Client: What is the target, and where is the site?

Consultant: It is LolD, the ATP-binding subunit of a bacterial lipoprotein-releasing system. The site spans several helices, nearby loops and parts of strands.

Client: The target sequence is MKLELKNLSKRYAETSVFSRVSLEVAAGEFVAIVGESGVGKSTLLNCMAGLDDWDEGSVTLMGQDLSQLNADQRALMRRRHVGFVFQAFHVLPHLDVAQNVGLPLLLLGQQIDDRVEKMLAAVGLQGLGTRLPQQLSGGQLQRVAIARALVHQPALLLADEPTGNLDPTTAATVMNALIAQTQEHGAALVLVTHSKAAAARADRVLILSSDGIRAA

The starting design, a 91-residue minibinder, is SLKKLVKEKVKILKELIKKEEEYKKTGKYEEVKDLFKEAKEEARTLIEILLAMIYLASQGNPENNKQYKKLKKRYEKVYKKLKKLLKKINQ

Backbone model:
Amino acid sequence: MKLELKNLSKRYAETSVFSRVSLEVAAGEFVAIVGESGVGKSTLLNCMAGLDDWDEGSVTLMGQDLSQLNADQRALMRRRHVGFVFQAFHVLPHLDVAQNVGLPLLLLGQQIDDRVEKMLAAVGLQGLGTRLPQQLSGGQLQRVAIARALVHQPALLLADEPTGNLDPTTAATVMNALIAQTQEHGAALVLVTHSKAAAARADRVLILSSDGIRAA
Amino acid sequence: SLKKLVKEKVKILKELIKKEEEYKKTGKYEEVKDLFKEAKEEARTLIEILLAMIYLASQGNPENNKQYKKLKKRYEKVYKKLKKLLKKINQ
């Protein structure tokens, strides 16, 4: 079990974002979470990563209850065990492609060896390591983000609308790379999305509402 | 609370770097090896926290524009310090 949510509830003031969400995600499992815009999908991902707190229930990552951890300890859990892929890429513009992909290794104090070049080749960006992000298309930027998210071999990959800014053909290419690389590394993948095409690729599709989470 | 944590870690990192520079002037590098390790770890943690806060700020989008820019500038300063620390001791 790479991720476990038990009866997780989140409120902002008097407004429920979601209630009693229970979810277990195994190694190698791809779970898609869908729901209307503003229903709390990003908030749920933030809780899974320990970036946001919750009002009831628990989040357990790699057997560690995140409620038992302070912010430093949660940051270390994210550095070790979590990769992120975002709609806005968040590829750092002052770093070249290789530096962006290698950032998790730098933050863990690990040797880079040939891991960055192997990840770039795996996502179809061989030879582009010295390019700046400004020289890349949106689809290439997202494949840089996929490589960055996986280079340190996380247990859990969290993807927040990873194809939301892409045309359908490019979106399919990015989703193929995301799924293939997640499976190759044996990571769990939790994807939040509005895209029916992206969600259809998952092992399970769940619907998030203010009342909780249910099978699609 | 993440904002408070960032302020605390920036203060700690500045103190560690200042102590390293003082010991460097006296030629007592063996006495600062643990300070270097600690400064590197503080910088790594601070960078992760700043990147997380940048992500959270981007979810709030246009109304967080000023905060988003401040966080990016702080991240860049800490990243430069980490790179300098790594060059000094090949790690």

Consultant: All structures and outcomes here are computed predictions for the interface, not measurements. Swaps always name binder residues, and each trial is compared with the incumbent, the best design so far.

Client: What does L56V+K83I do?

Consultant: The modelled interaction gets stronger, making this the incumbent. In helix 2, L56 rests against target N46 and L51; in helix 3, K83 grazes target L106. Neither replacement keeps a steady contact. The binder shifts, with helix 1 leaving target A71 and D72 for L92, P93 and H94. That repositioning may explain the gain.

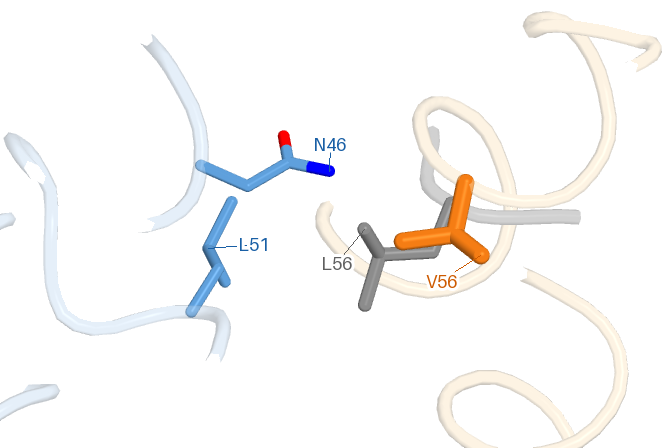
L56V near target N46 and L51, with the old side chain gray, the new one orange and target residues blue. Throughout, dashed lines are the polar contacts of just the one model drawn; a bond that most other predictions lack is treated as absent in the text.

Client: And K3P+V56L?

Consultant: It ranks better and becomes the incumbent, retaining I83. In helix 1, K3 touches target L92 and P93, whereas proline touches only P93. The restored L56 just brushes target N46. New salt bridges join binder E48 to target R79, replacing R78, and binder K70 to target D53. These may help, but neither swap can be credited alone.

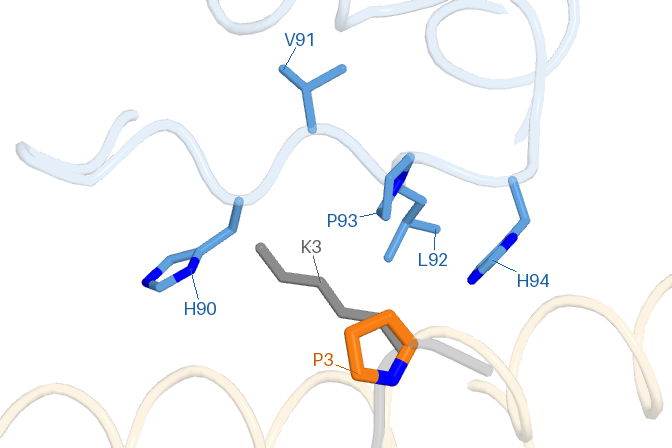
K3P beside target L92, P93 and H94.

Client: What about A52D+R74M?

Consultant: The modelled interaction gets much weaker. Replacing a barely engaged alanine, D52 meets target L51 and pairs with R78. But methionine gives up R74's contact with target A71 and salt bridge to D72. The binder also moves, losing helix 1 contacts with target L92, P93 and H94, which may outweigh the new bridge.

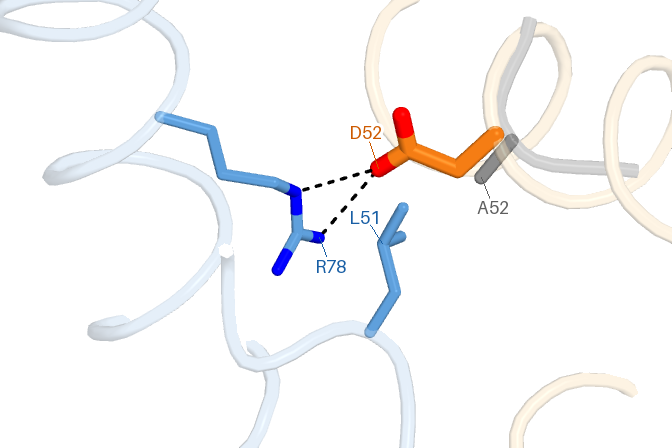
A52D with target L51 and R78.

Client: How does L51F+Q67Y fare?

Consultant: It ranks far worse. Binder F51 meets target L92 and L103 just as leucine does. In helix 3, Q67 lies against target D52 and hydrogen-bonds to D53, while tyrosine only skims A71. Binder S58 also loses its hydrogen bond to target H90. Lost polar contacts or added bulk could be responsible.

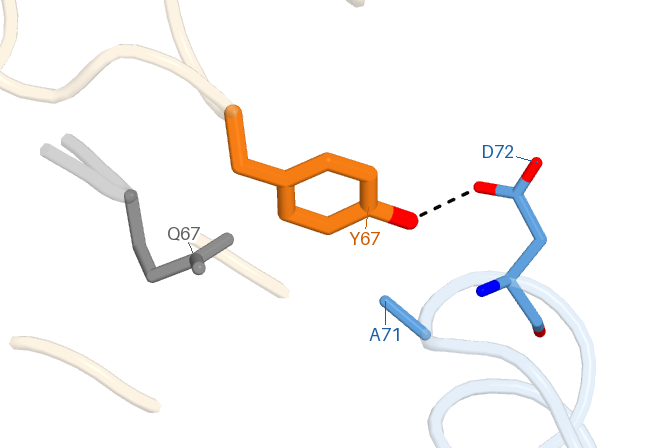
Q67Y near target A71 and D72, with the old binder overlaid on the new pose.

Client: What happens with K4R+L13V?

Consultant: The pair is predicted to diminish binding sharply. In helix 1, K4 touches target H94 and L13 touches target L106; neither replacement holds its contact. Binder R44 also loses its hydrogen bond to the target's L107 backbone. Loosening helix 1 at both spots may be the cost.

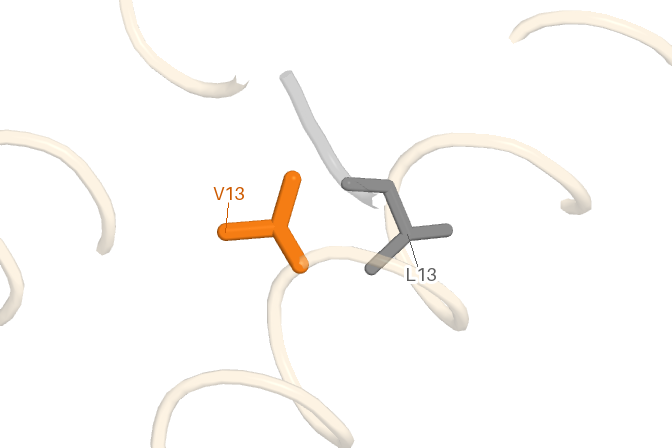
L13V, with the old binder overlaid on the new pose.

Client: And R44I+Q59Y?

Consultant: The modelled interaction weakens greatly. In helix 2, R44 hydrogen-bonds to the backbone of target L106 and L107. Isoleucine still touches L107, but its side chain cannot donate hydrogen bonds. Y59 trades glutamine's bond to target N46 for one to D160, plus contact with S42. Either change could hurt.

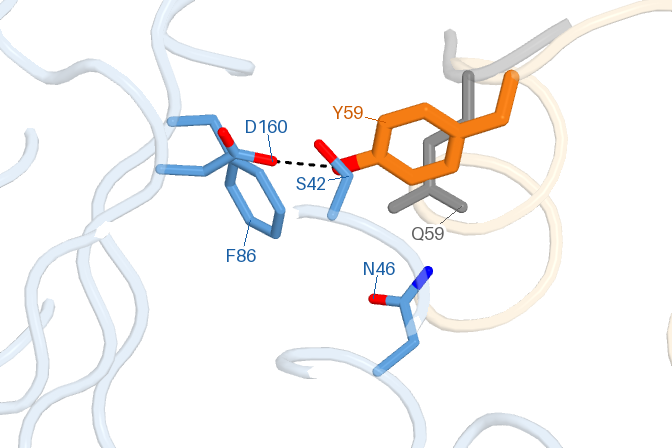
Q59Y among target S42, N46, F86 and D160.

Client: What does K7Y+I47Y give?

Consultant: A far worse ranking. Y7 keeps lysine's contact with target H94 and adds L95; Y47 keeps isoleucine's with target L107 and adds L103. However, binder P3 leaves target P93, and binder L51 leaves target L92 and L103. The rings may be displacing existing packing.

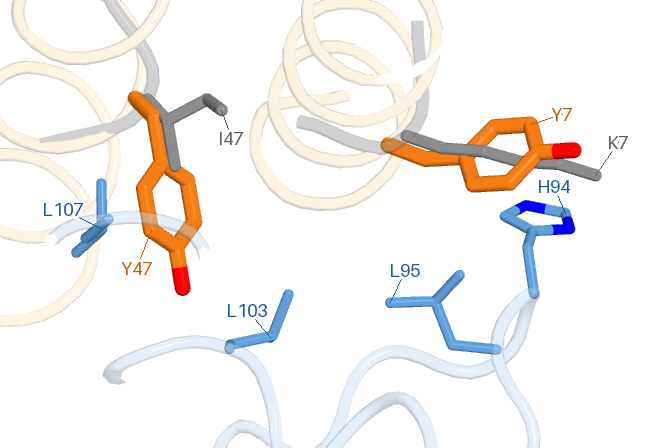
K7Y and I47Y with target H94, L95, L103 and L107.

Client: How about L13D+R44K?

Consultant: It ranks much worse, and the pose is too uncertain to read new contacts. Aspartate puts a charge where leucine meets the target's hydrophobic L106, plausibly a poor match. Lysine stays positive but has fewer hydrogen-bond donors than R44 offers the target backbone.

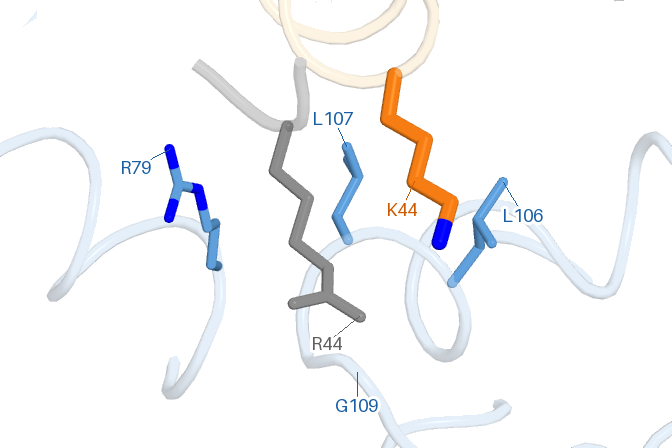
R44K near target R79, L106 and L107.

Client: And K4R+R44K?

Consultant: The ranking is about the same, so the incumbent stays. R4 touches target H94 as lysine does. K44 retains packing and a backbone hydrogen bond with target L107, though it loses the bond to L106 and sits near the like-charged R79. This tolerance points to L13D as the likelier problem in the previous trial.

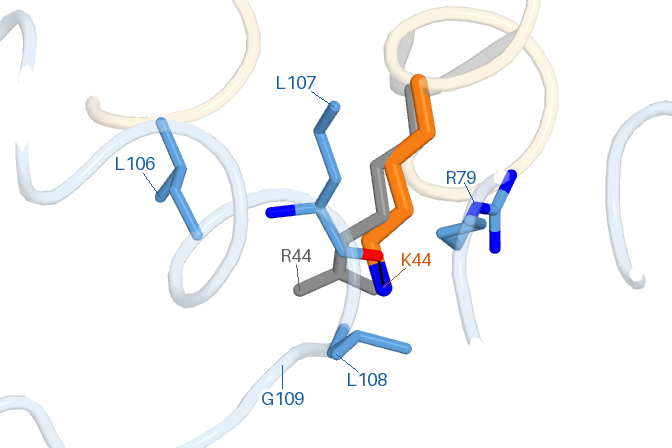
R44K beside target R79, L106, L107 and L108.

Client: What comes of V6F+Q59H?

Consultant: They are predicted to diminish binding substantially. F6 keeps valine's contact with target L92 and reaches L103, while binder L51 loses L92, perhaps through crowding. H59 touches target S42 but lacks glutamine's hydrogen bond to N46. The two effects cannot be separated.

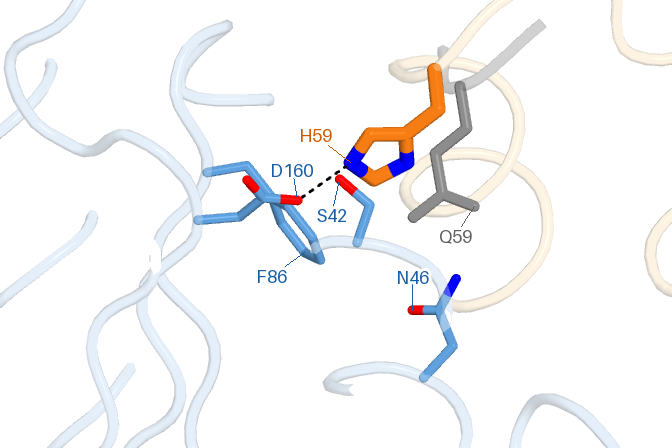
Q59H with target S42, N46, F86 and D160.

Client: What about V10Y+L13V?

Consultant: The modelled interaction is essentially unchanged. V10 only grazes target L103 and L106, whereas tyrosine lies against both, plus L95 and Q99. This time V13 maintains the contact with target L106. The ring may offset the shorter side chain, or valine may be harmless here.

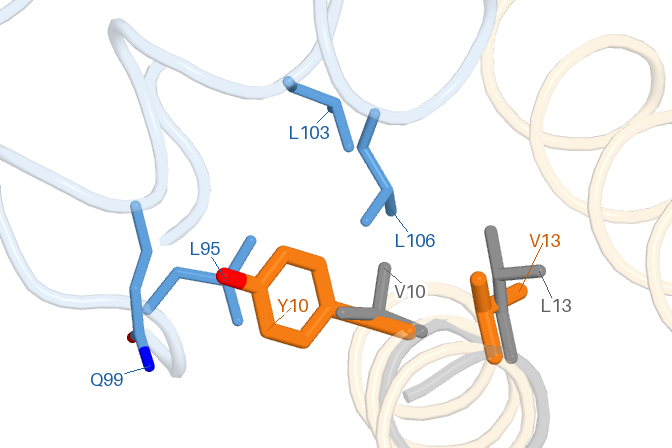
V10Y and L13V with target L95, Q99, L103 and L106.

Client: And E48D+Q59K?

Consultant: It ranks about level with the incumbent. Though shorter than glutamate, D48 preserves the salt bridge to target R79. K59 exchanges the bond to target N46 for a hydrogen bond to S42 and a salt bridge to D160. That may balance the loss of binder K70's bridge to target D53.

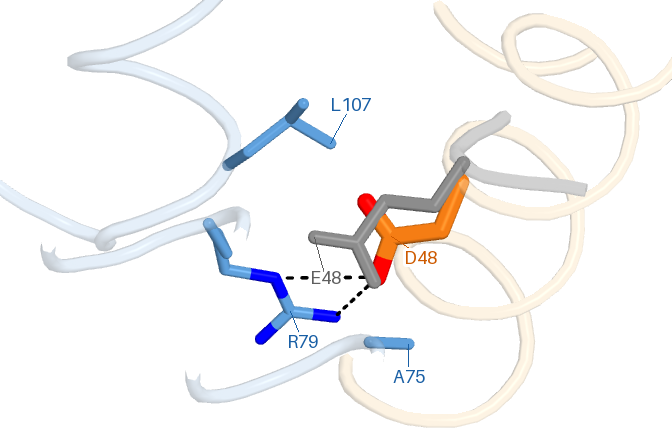
E48D near target A75, R79 and L107.

Client: How does V6T+R74K do?

Consultant: Predicted binding hardly changes. Threonine, similar in shape to valine, still touches target L92. K74 loses arginine's contact with target A71 but keeps the salt bridge to D72, suggesting that the charge matters more.

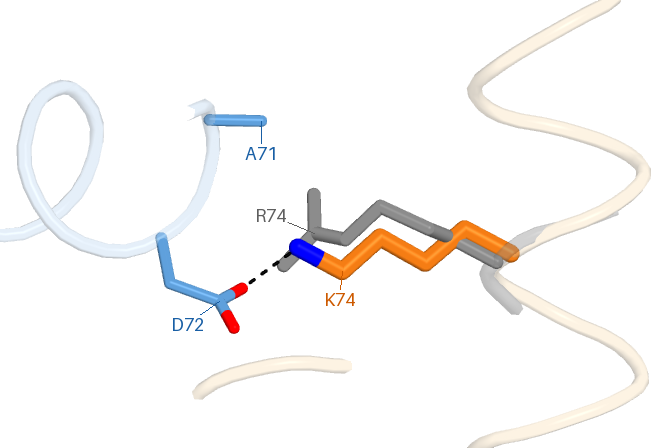
R74K with target A71 and D72.

Client: What happens with P3E+E48I?

Consultant: The modelled interaction gets far weaker. E3 loses proline's contact with target P93, and uncharged I48 cannot pair with target R79. The binder shifts, also losing contacts from its I54 and S58 to target H90. Either swap might unseat it.

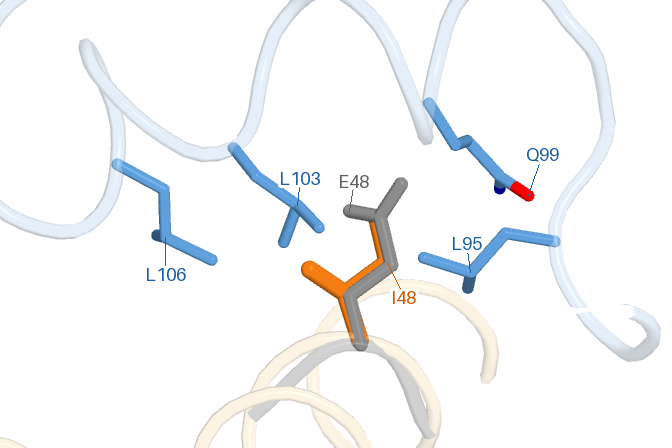
E48I with target L95, Q99, L103 and L106, the old binder overlaid on the new pose.

Client: And R44M+E48K?

Consultant: It ranks far worse, with no reliable pose. Methionine's side chain cannot replace R44's hydrogen bonds to the target backbone, and K48 puts a positive charge where glutamate pairs with target R79. Lost bonding and repulsion are both plausible causes.

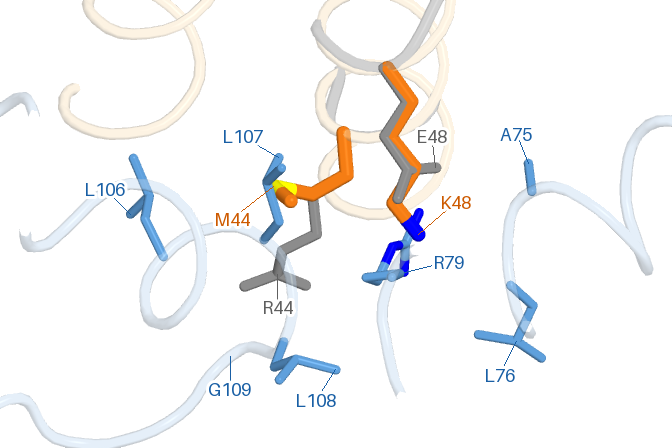
E48K and R44M near target R79, L106 and L107, with the variant overlaid on the earlier design's pose.

Client: What does E48D+Q59V do?

Consultant: It leaves the ranking about the same. D48 keeps the bridge to target R79 and touches A75. V59 meets target S42, giving up glutamine's hydrogen bond to N46, so that bond seems dispensable. Binder L51 loses target L92 and L103, perhaps offset by binder Y55 gaining target F84 and H90.

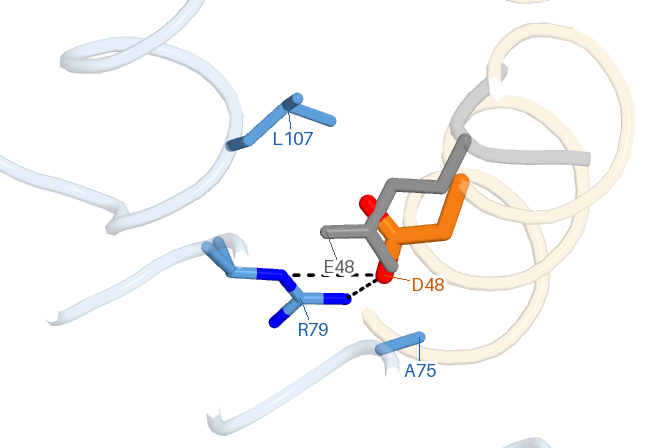
E48D beside target A75, R79 and L107.

Client: Which design comes out best overall?

Consultant: The one from the second trial, carrying K3P+K83I with L56 restored. It ranks far better than the start, and its predicted interface is confident.

Its sequence is SLPKLVKEKVKILKELIKKEEEYKKTGKYEEVKDLFKEAKEEARTLIEILLAMIYLASQGNPENNKQYKKLKKRYEKVYKKLIKLLKKINQ

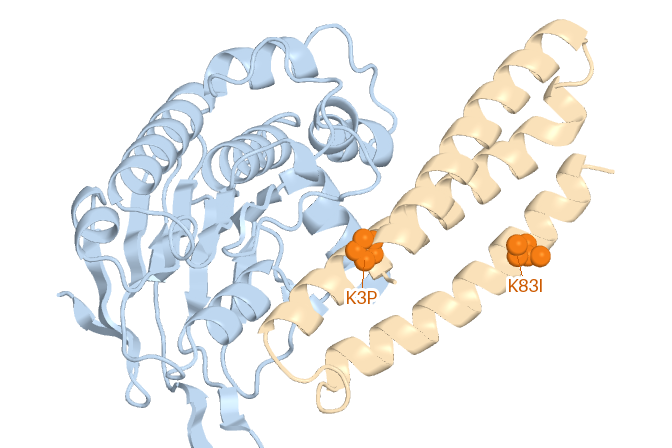
The final complex, with the target pale blue, the binder pale orange and side chains that differ from the start as orange spheres.

Client: So what does this target want from a binder?

Consultant: The predictions favor helix 1 lying along target L92, P93 and H94, with proline at binder position 3, valine or threonine at 6, and lysine at 4 and 7. Hydrophobic side chains at binder 13, 47 and 51 cover the target's leucines 92, 103, 106 and 107.

Around that patch, they favor arginine or lysine at binder 44 for the target's L107 backbone, an acid at 48 for target R79, and a positive charge at 74 for target D72. Binder Y55, S58 and Q67 hydrogen-bond to target N46, H90 and D53, respectively, while binder 59 accepts glutamine, lysine or valine.

They disfavor aspartate at binder 13 and loss of the charges at 44, 48 or 74. Aromatic swaps at binder 6, 7, 47, 51, 59 and 67 appear only in much weaker modelled interactions, although tyrosine is tolerated at 10. Because every swap comes paired, these preferences are inferences, and extra contacts alone do not reliably improve the ranking.